Designing a minibinder against a Curtobacterium MerR regulator

The chemical problem at this site is a mixed surface: positively charged arginines and lysines lie among threonines, small alanines and tyrosine rings. A binder has to cover the nonpolar parts while compensating the polar groups for any water it displaces. The target is a DNA-binding transcriptional MerR regulator from Curtobacterium.

Target sequence: MRWKVKSYAADVRISEASRRTGVAATTLRYYESLGLIGSRRLENGYRDYDDAAIERVGFIQASKELGFSLVDVAEHLVTVDTRSCTDVRDTMRPVLALRLQEIDDKIARLQQLRGRLAQADQDFAGCPDRDEHCSTQCVIVDGIGATARRPRRR

Starting 78-residue binder: ELKVKMSLDPETNIGSMKAEKDGKVLYEGIMKNGQVLSESSAKSEEDFADKFDDEDSDIFKASSMFHKFFDEEYYKNQ

This is the structural model for those sequences.
Amino acid sequence: MRWKVKSYAADVRISEASRRTGVAATTLRYYESLGLIGSRRLENGYRDYDDAAIERVGFIQASKELGFSLVDVAEHLVTVDTRSCTDVRDTMRPVLALRLQEIDDKIARLQQLRGRLAQADQDFAGCPDRDEHCSTQCVIVDGIGATARRPRRR
Amino acid sequence: ELKVKMSLDPETNIGSMKAEKDGKVLYEGIMKNGQVLSESSAKSEEDFADKFDDEDSDIFKASSMFHKFFDEEYYKNQ
Repeated sequence: MRWKVKSYAADVRISEASRRTGVAATTLRYYESLGLIGSRRLENGYRDYDDAAIERVGFIQASKELGFSLVDVAEHLVTVDTRSCTDVRDTMRPVLALRLQEIDDKIARLQQLRGRLAQADQDFAGCPDRDEHCSTQCVIVDGIGATARRPRRR
Repeated sequence: ELKVKMSLDPETNIGSMKAEKDGKVLYEGIMKNGQVLSESSAKSEEDFADKFDDEDSDIFKASSMFHKFFDEEYYKNQ
């Protein structure tokens, strides 16, 4: 009669945790030094990472991809660890709204730049052929300068 | 004393660090976009990462500096 002992399948040492999470072992040690993840010690002194630690690394990596610093992530994890699901929602929604506003502002700035470039391109496209030497004070180059420095209108 | 050289290529966002002490390389790392591409150390990964609490070791200090610096640079550039 054969029997299975679950403990044989439960050890997740740092190299296996690294493979499962897709982050380097030194990244796991760094996150641990910041208190973002934890490990327990096996009897032989090796670190053991449970499923909760693996999932927590995933949360850290996803949060970084959304543009949050590790300082922000540390604060968010305290909330997740100590609060009800409703409190986490109510805390996190304003945080996400601010991030969305930051992204919207960047989009608006890039759209303005695109508009200035499109206007400069159109000005060049409308320029007739000529043999004269061109300088920064010619009509075409002045058009680029005015487009680039054009005062903001209300 | 620990000597550290770091570089970051702004066009590729590839960063590297080399840490030396007494003419011996203790740690090297290469990172791109917040992800470690390669690393090596004077100790094996298992001895450094798995079993021992060596938070004051020069190798752990070097790898921590590597992560801290390039994670912060990645965040600033987002």

All structures and effects on binding here were computed, and none was measured. Each round added mutations to the baseline, meaning the best design so far. Mutations always refer to the binder, and target residues are marked as such.

Round 1. K51E in helix 1 and D71H in helix 2 were together predicted to weaken binding. Position 51 stopped resting against target Y46. The histidine lay against target K64, S69 and L70, but gave up the aspartate's salt bridge to that lysine, and the binder shifted. A mostly neutral ring may be a poor substitute for a charge pair, although either mutation could have been responsible.

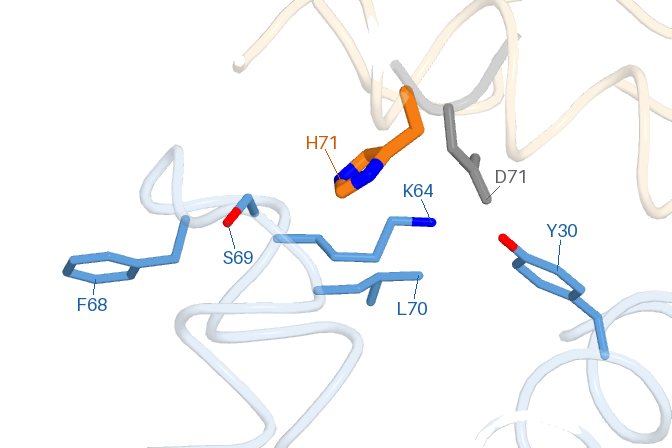
D71H near target K64, S69 and L70, with the old side chain gray, the new one orange and target residues blue. Dashes in these pictures mark polar contacts in a single prediction; the discussion ignores those that don't recur across predictions.

Round 2. The combination of D50Y, F60Y and Y74E was predicted to be severely damaging. In the baseline, binder D50 paired with target R13 and hydrogen-bonded through its backbone to target R47. In helix 2, F60 covered target R29 and S33, while Y74 grazed target K64. The variant could not be placed reliably, so blaming the lost aspartate is only a guess.

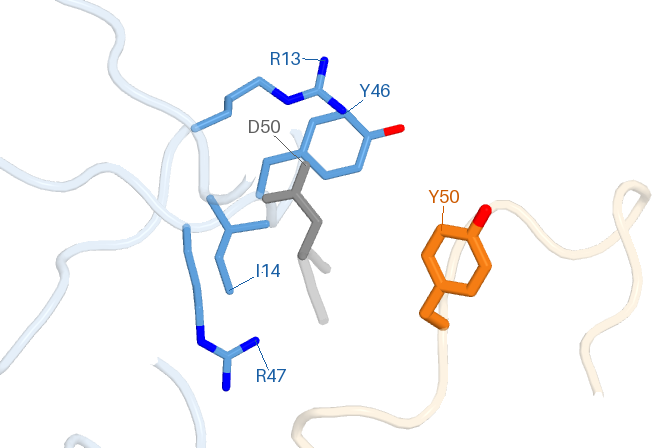
D50Y, laid onto the earlier pose, with target R13, I14, Y46 and R47.

Round 3. D56N and S64I were predicted to strengthen binding, and both were carried forward. Loop position 56 had no lasting target contact before or after. In helix 2, serine had only brushed target Y30, whereas isoleucine settled against it, and binder H67 gained a hydrogen bond to target T27. A branched hydrocarbon suits a tyrosine ring, which offers a plausible explanation, though S64I was not tested alone.

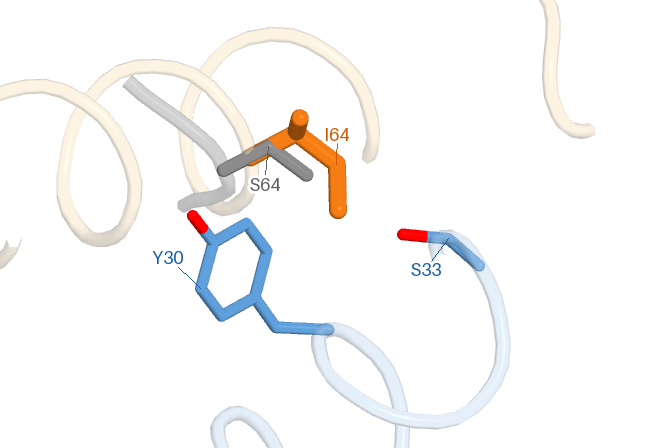
S64I beside target Y30 and S33.

Round 4. M17A, F52L and E55D were predicted to be advantageous, and all three joined the baseline. In helix 1, phenylalanine had scarcely reached target R29; leucine nestled against target A25, T26 and R29, with its backbone hydrogen-bonded to the arginine. The loop aspartate formed salt bridges to target R29 and R47, where glutamate had found no steady partner. Position 17, in strand 2, stayed out of the interface.

The binder also moved, bringing its Y27 onto target T26 and letting its E39 bond to the backbone of target A25 and T26, while some helix 1 contacts disappeared. Smaller side chains may have allowed a closer fit, but the credit belongs to the set.

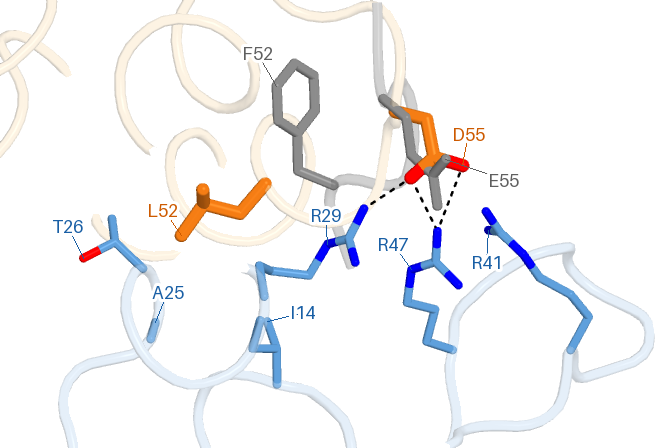
F52L and E55D with target A25, T26, R29 and R47, the old binder laid onto the new pose.

Round 5. Weaker binding was predicted for E39S with F60Q. The strand 4 glutamate had hydrogen-bonded to target T26 and the backbone of target A25 and T26; serine merely skimmed the threonine. Glutamine at 60 still leaned on target R29. Serine was probably too short to replace a carboxylate, which is a good acceptor for backbone NH groups.

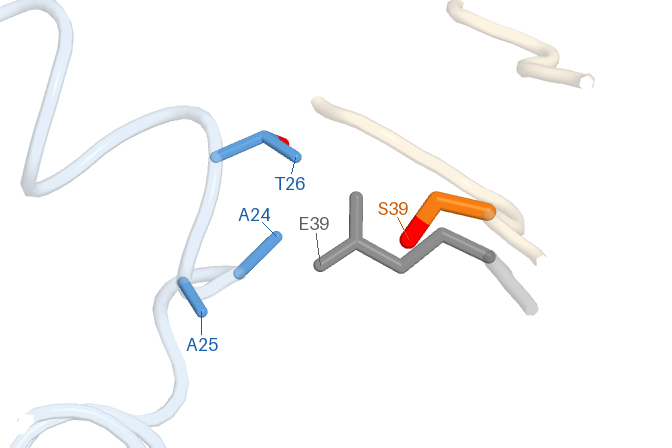
E39S beside target A24, A25 and T26.

Round 6. D55Y and K68F were predicted to weaken binding greatly. Tyrosine lay against target R29 but could not keep the salt bridges to target R29 and R47, and binder D50 lost its bridge to target R13. Helix 2 position 68 remained at the fringe of target Y30. Lost charge pairing is the likeliest cause, even though binder D71 gained a bridge to target K64.

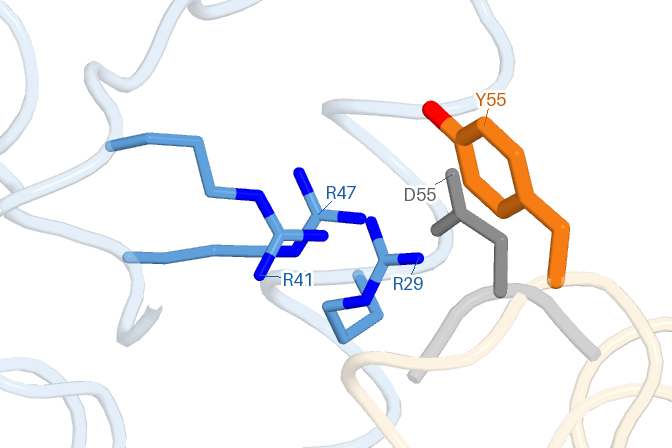
D55Y among target R29, R41 and R47.

Round 7. Pairing L52Y with I64A was predicted to be very damaging. Tyrosine left the leucine's place on target A25, T26 and R29 and only grazed target R41. The binder shifted, and its E39 lost its bonds to the target backbone. Alanine at 64 still touched target Y30, so suspicion falls more on the bulky ring at 52.

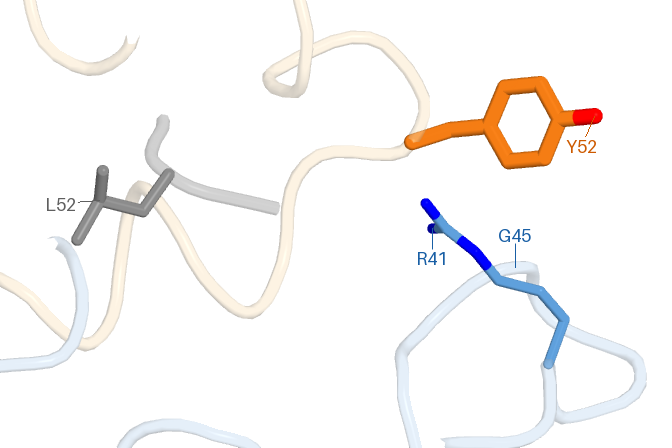
L52Y with target R41 and G45, the old binder laid onto the new pose.

Round 8. Much weaker binding was predicted for V36T, E39R and F48W. Threonine kept the strand 4 contact with target A24, and the helix 1 tryptophan made fuller contact with target T26. Arginine, however, kept none of the glutamate's hydrogen bonds, and binder H67 lost its bond to target T26. Swapping an acceptor for a positively charged donor probably mismatched this patch.

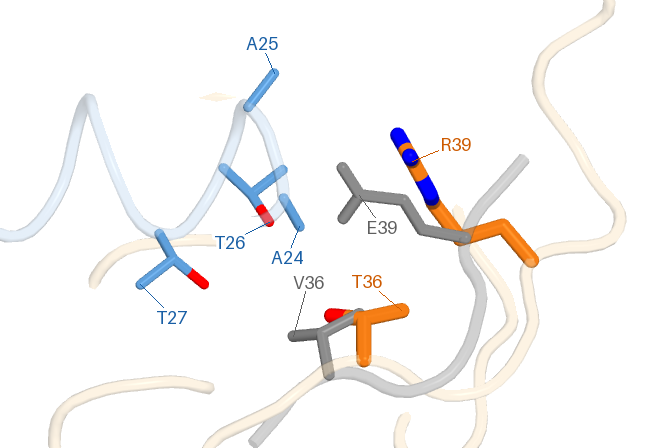
E39R and V36T near target A24, A25, T26 and T27.

Round 9. A49S, D50N and D53N, all in helix 1, were predicted to be tolerated, leaving the baseline unchanged. Position 49 stayed marginal. The salt bridges from 50 and 53 to target R13 and R41 vanished, but N50 still hydrogen-bonded to target Y46, and N53 bonded to the backbone of target G45 and R47. These bonds, perhaps helped by a new bridge from binder D71 to target K64, apparently sufficed.

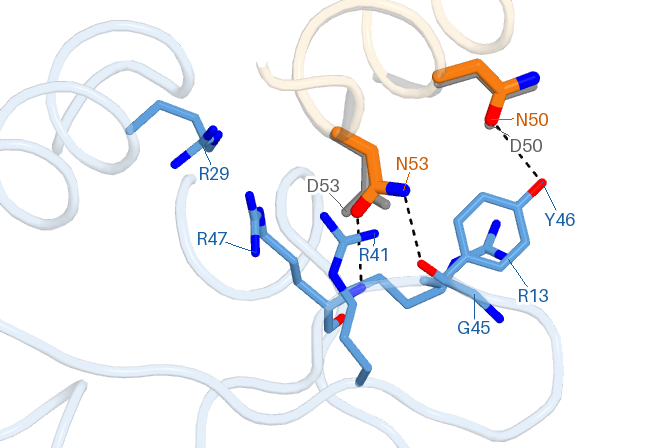
D53N and D50N with target R13, R41, G45, Y46 and R47.

Round 10. F48N, L52A and F60S were predicted to weaken binding sharply. Alanine abandoned the leucine's contacts with target A25, T26 and R29, and in the altered pose binder E39 let go of the target backbone. Both S60 and the backbone of N48 hydrogen-bonded to target R29, but new polar contacts seemingly could not make up for removing three large nonpolar side chains.

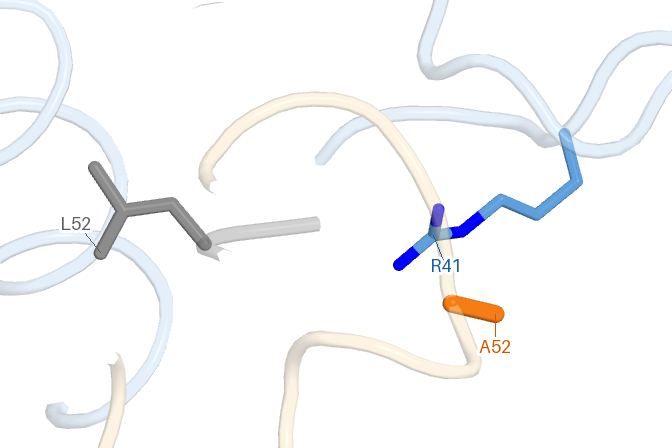
L52A with target R41, the old binder laid onto the new pose.

Round 11. For V36I, D55Y and K68R, the predicted effect was strongly damaging. Isoleucine stayed on target A24, and arginine hardly reached target Y30, like the lysine before it. Tyrosine touched target R29 and hydrogen-bonded to target R47, replacing the salt bridges. As in round 6, this suggests that these arginines favor a negative partner, although position 68 changed both times.

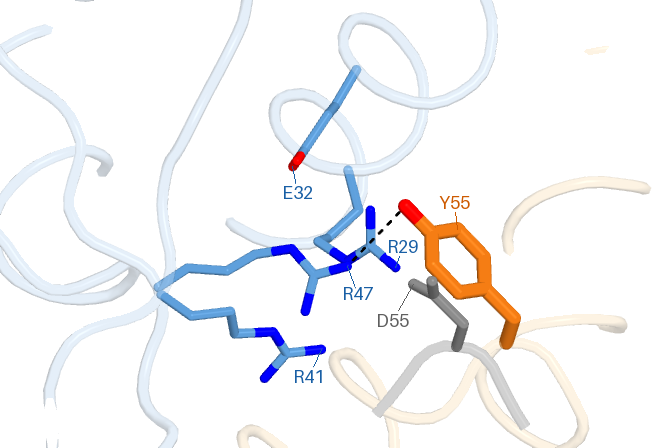
D55Y with target R29, E32, R41 and R47.

Round 12. Q35Y, L52W and F66L were predicted to weaken binding substantially. The strand 4 tyrosine gained contact with target K64, while helix 2 position 66 lost contact with target T26. Tryptophan kept its backbone bond to target R29, but lay only against target T26, and binder E39 again lost its bonds to the target backbone. An oversized residue at 52 and a smaller one at 66 may both have loosened the fit.

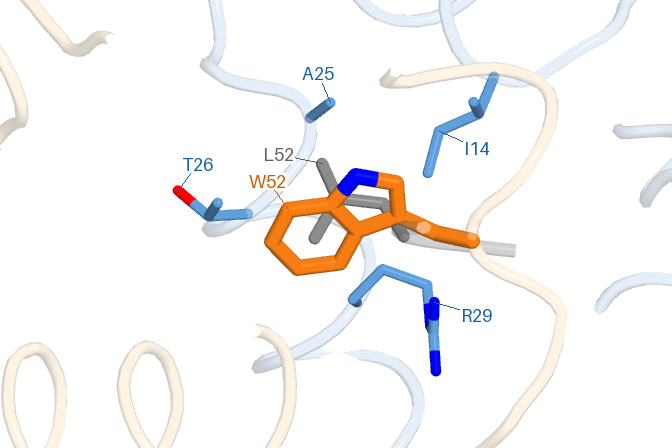
L52W near target I14, A25, T26 and R29.

Round 13. A42E, L52Y and E72D were predicted to be damaging. Neither loop position 42 nor helix 2 position 72 engaged the target before or after. Tyrosine once more left the leucine's site, just brushing target R41 and G45, and binder E39 lost its hold on the target backbone. The resemblance to round 7 supports a poor fit for tyrosine, though the penalty was smaller here.

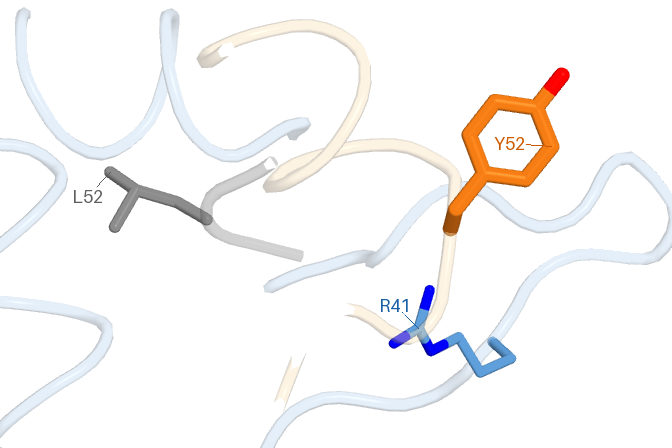
L52Y beside target R41, the old binder laid onto the new pose.

Round 14. Binding was predicted to weaken with G34E, E39N and H67L. Loop position 34 lost its backbone bond to target K64, and asparagine at 39 found no stable partner. In helix 2, leucine still covered target T26 and Y30, but could not reproduce histidine's hydrogen bonds to target T26 and the backbone of target T27. All three mutations removed polar contacts, so any could have contributed.

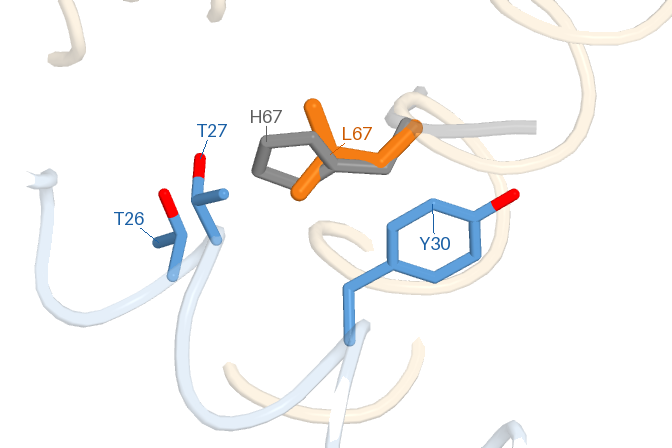
H67L against target T26, T27 and Y30.

Round 15. D53N, F60Y and K68H were predicted to be tolerated, but were not kept. Asparagine traded the salt bridge to target R41 for additional hydrogen bonds to target G45 and R47. Tyrosine stayed on target R29, histidine made firmer contact with target Y30, and binder D50 lost its bridge to target R13. Gains and losses may have balanced, and F60Y now looked less likely to explain round 2.

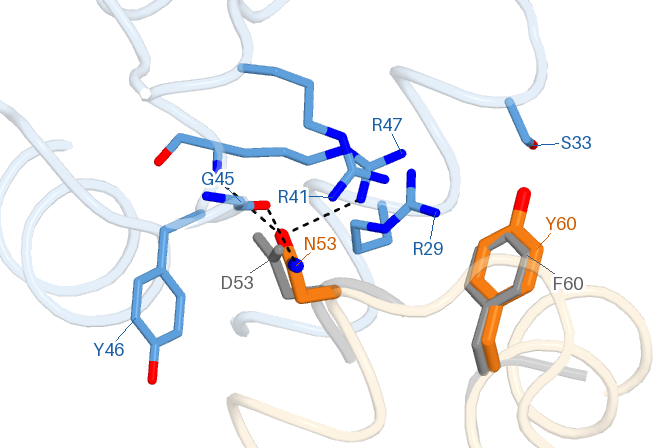
D53N and F60Y with target R29, S33, R41, G45, Y46 and R47.

Round 16. F60H with Y75I left predicted binding essentially unchanged, so the baseline stood. Histidine retained the contact with target R29 and added a hydrogen bond, while isoleucine in helix 2 took over the tyrosine's contact with target S69. Both positions appeared to accept alternatives that preserved their packing.

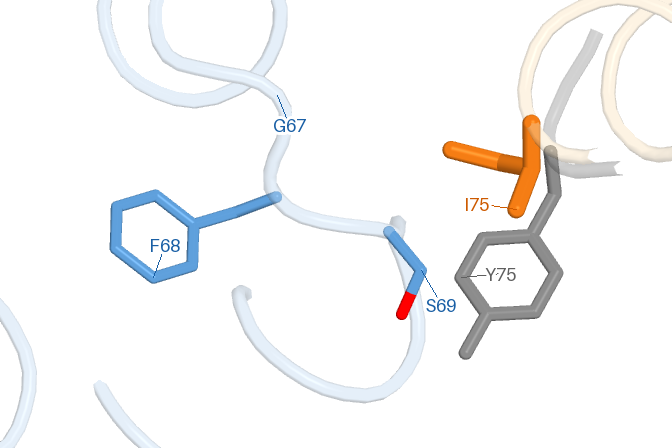
Y75I beside target G67, F68 and S69.

The best design overall came from round 4. It carried M17A, F52L, E55D, D56N and S64I, and was predicted to bind far better than the starting design.

Final sequence: ELKVKMSLDPETNIGSAKAEKDGKVLYEGIMKNGQVLSESSAKSEEDFADKLDDDNSDIFKASIMFHKFFDEEYYKNQ

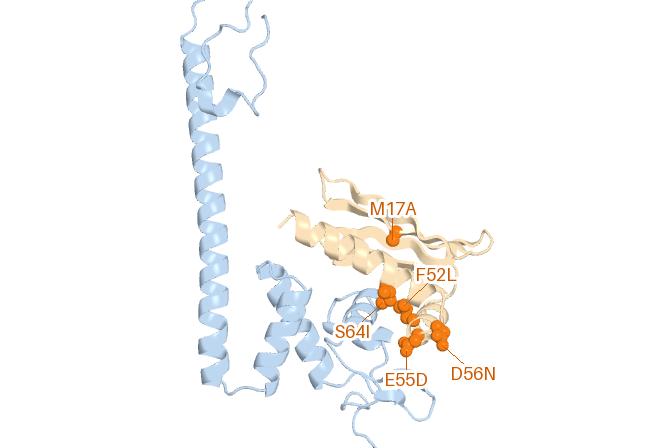
The final complex, with the target pale blue, the binder pale orange and side chains that differ from the start as orange spheres.

Since mutations always came in groups, individual preferences are inferences. The predictions favor a binder that fits closely around target A25, T26, R29 and Y30. On the binder, that means leucine at 52, isoleucine at 64 and phenylalanine at 66 for packing, glutamate at 39 and histidine at 67 for hydrogen bonds, and aspartate at 55 to pair with target R29 and R47.

The predictions allow asparagine at binder positions 50 and 53, tyrosine or histidine at 60, and isoleucine at 75. They disfavor aromatic residues or alanine at 52, tyrosine at 55, and shorter or positively charged side chains at 39.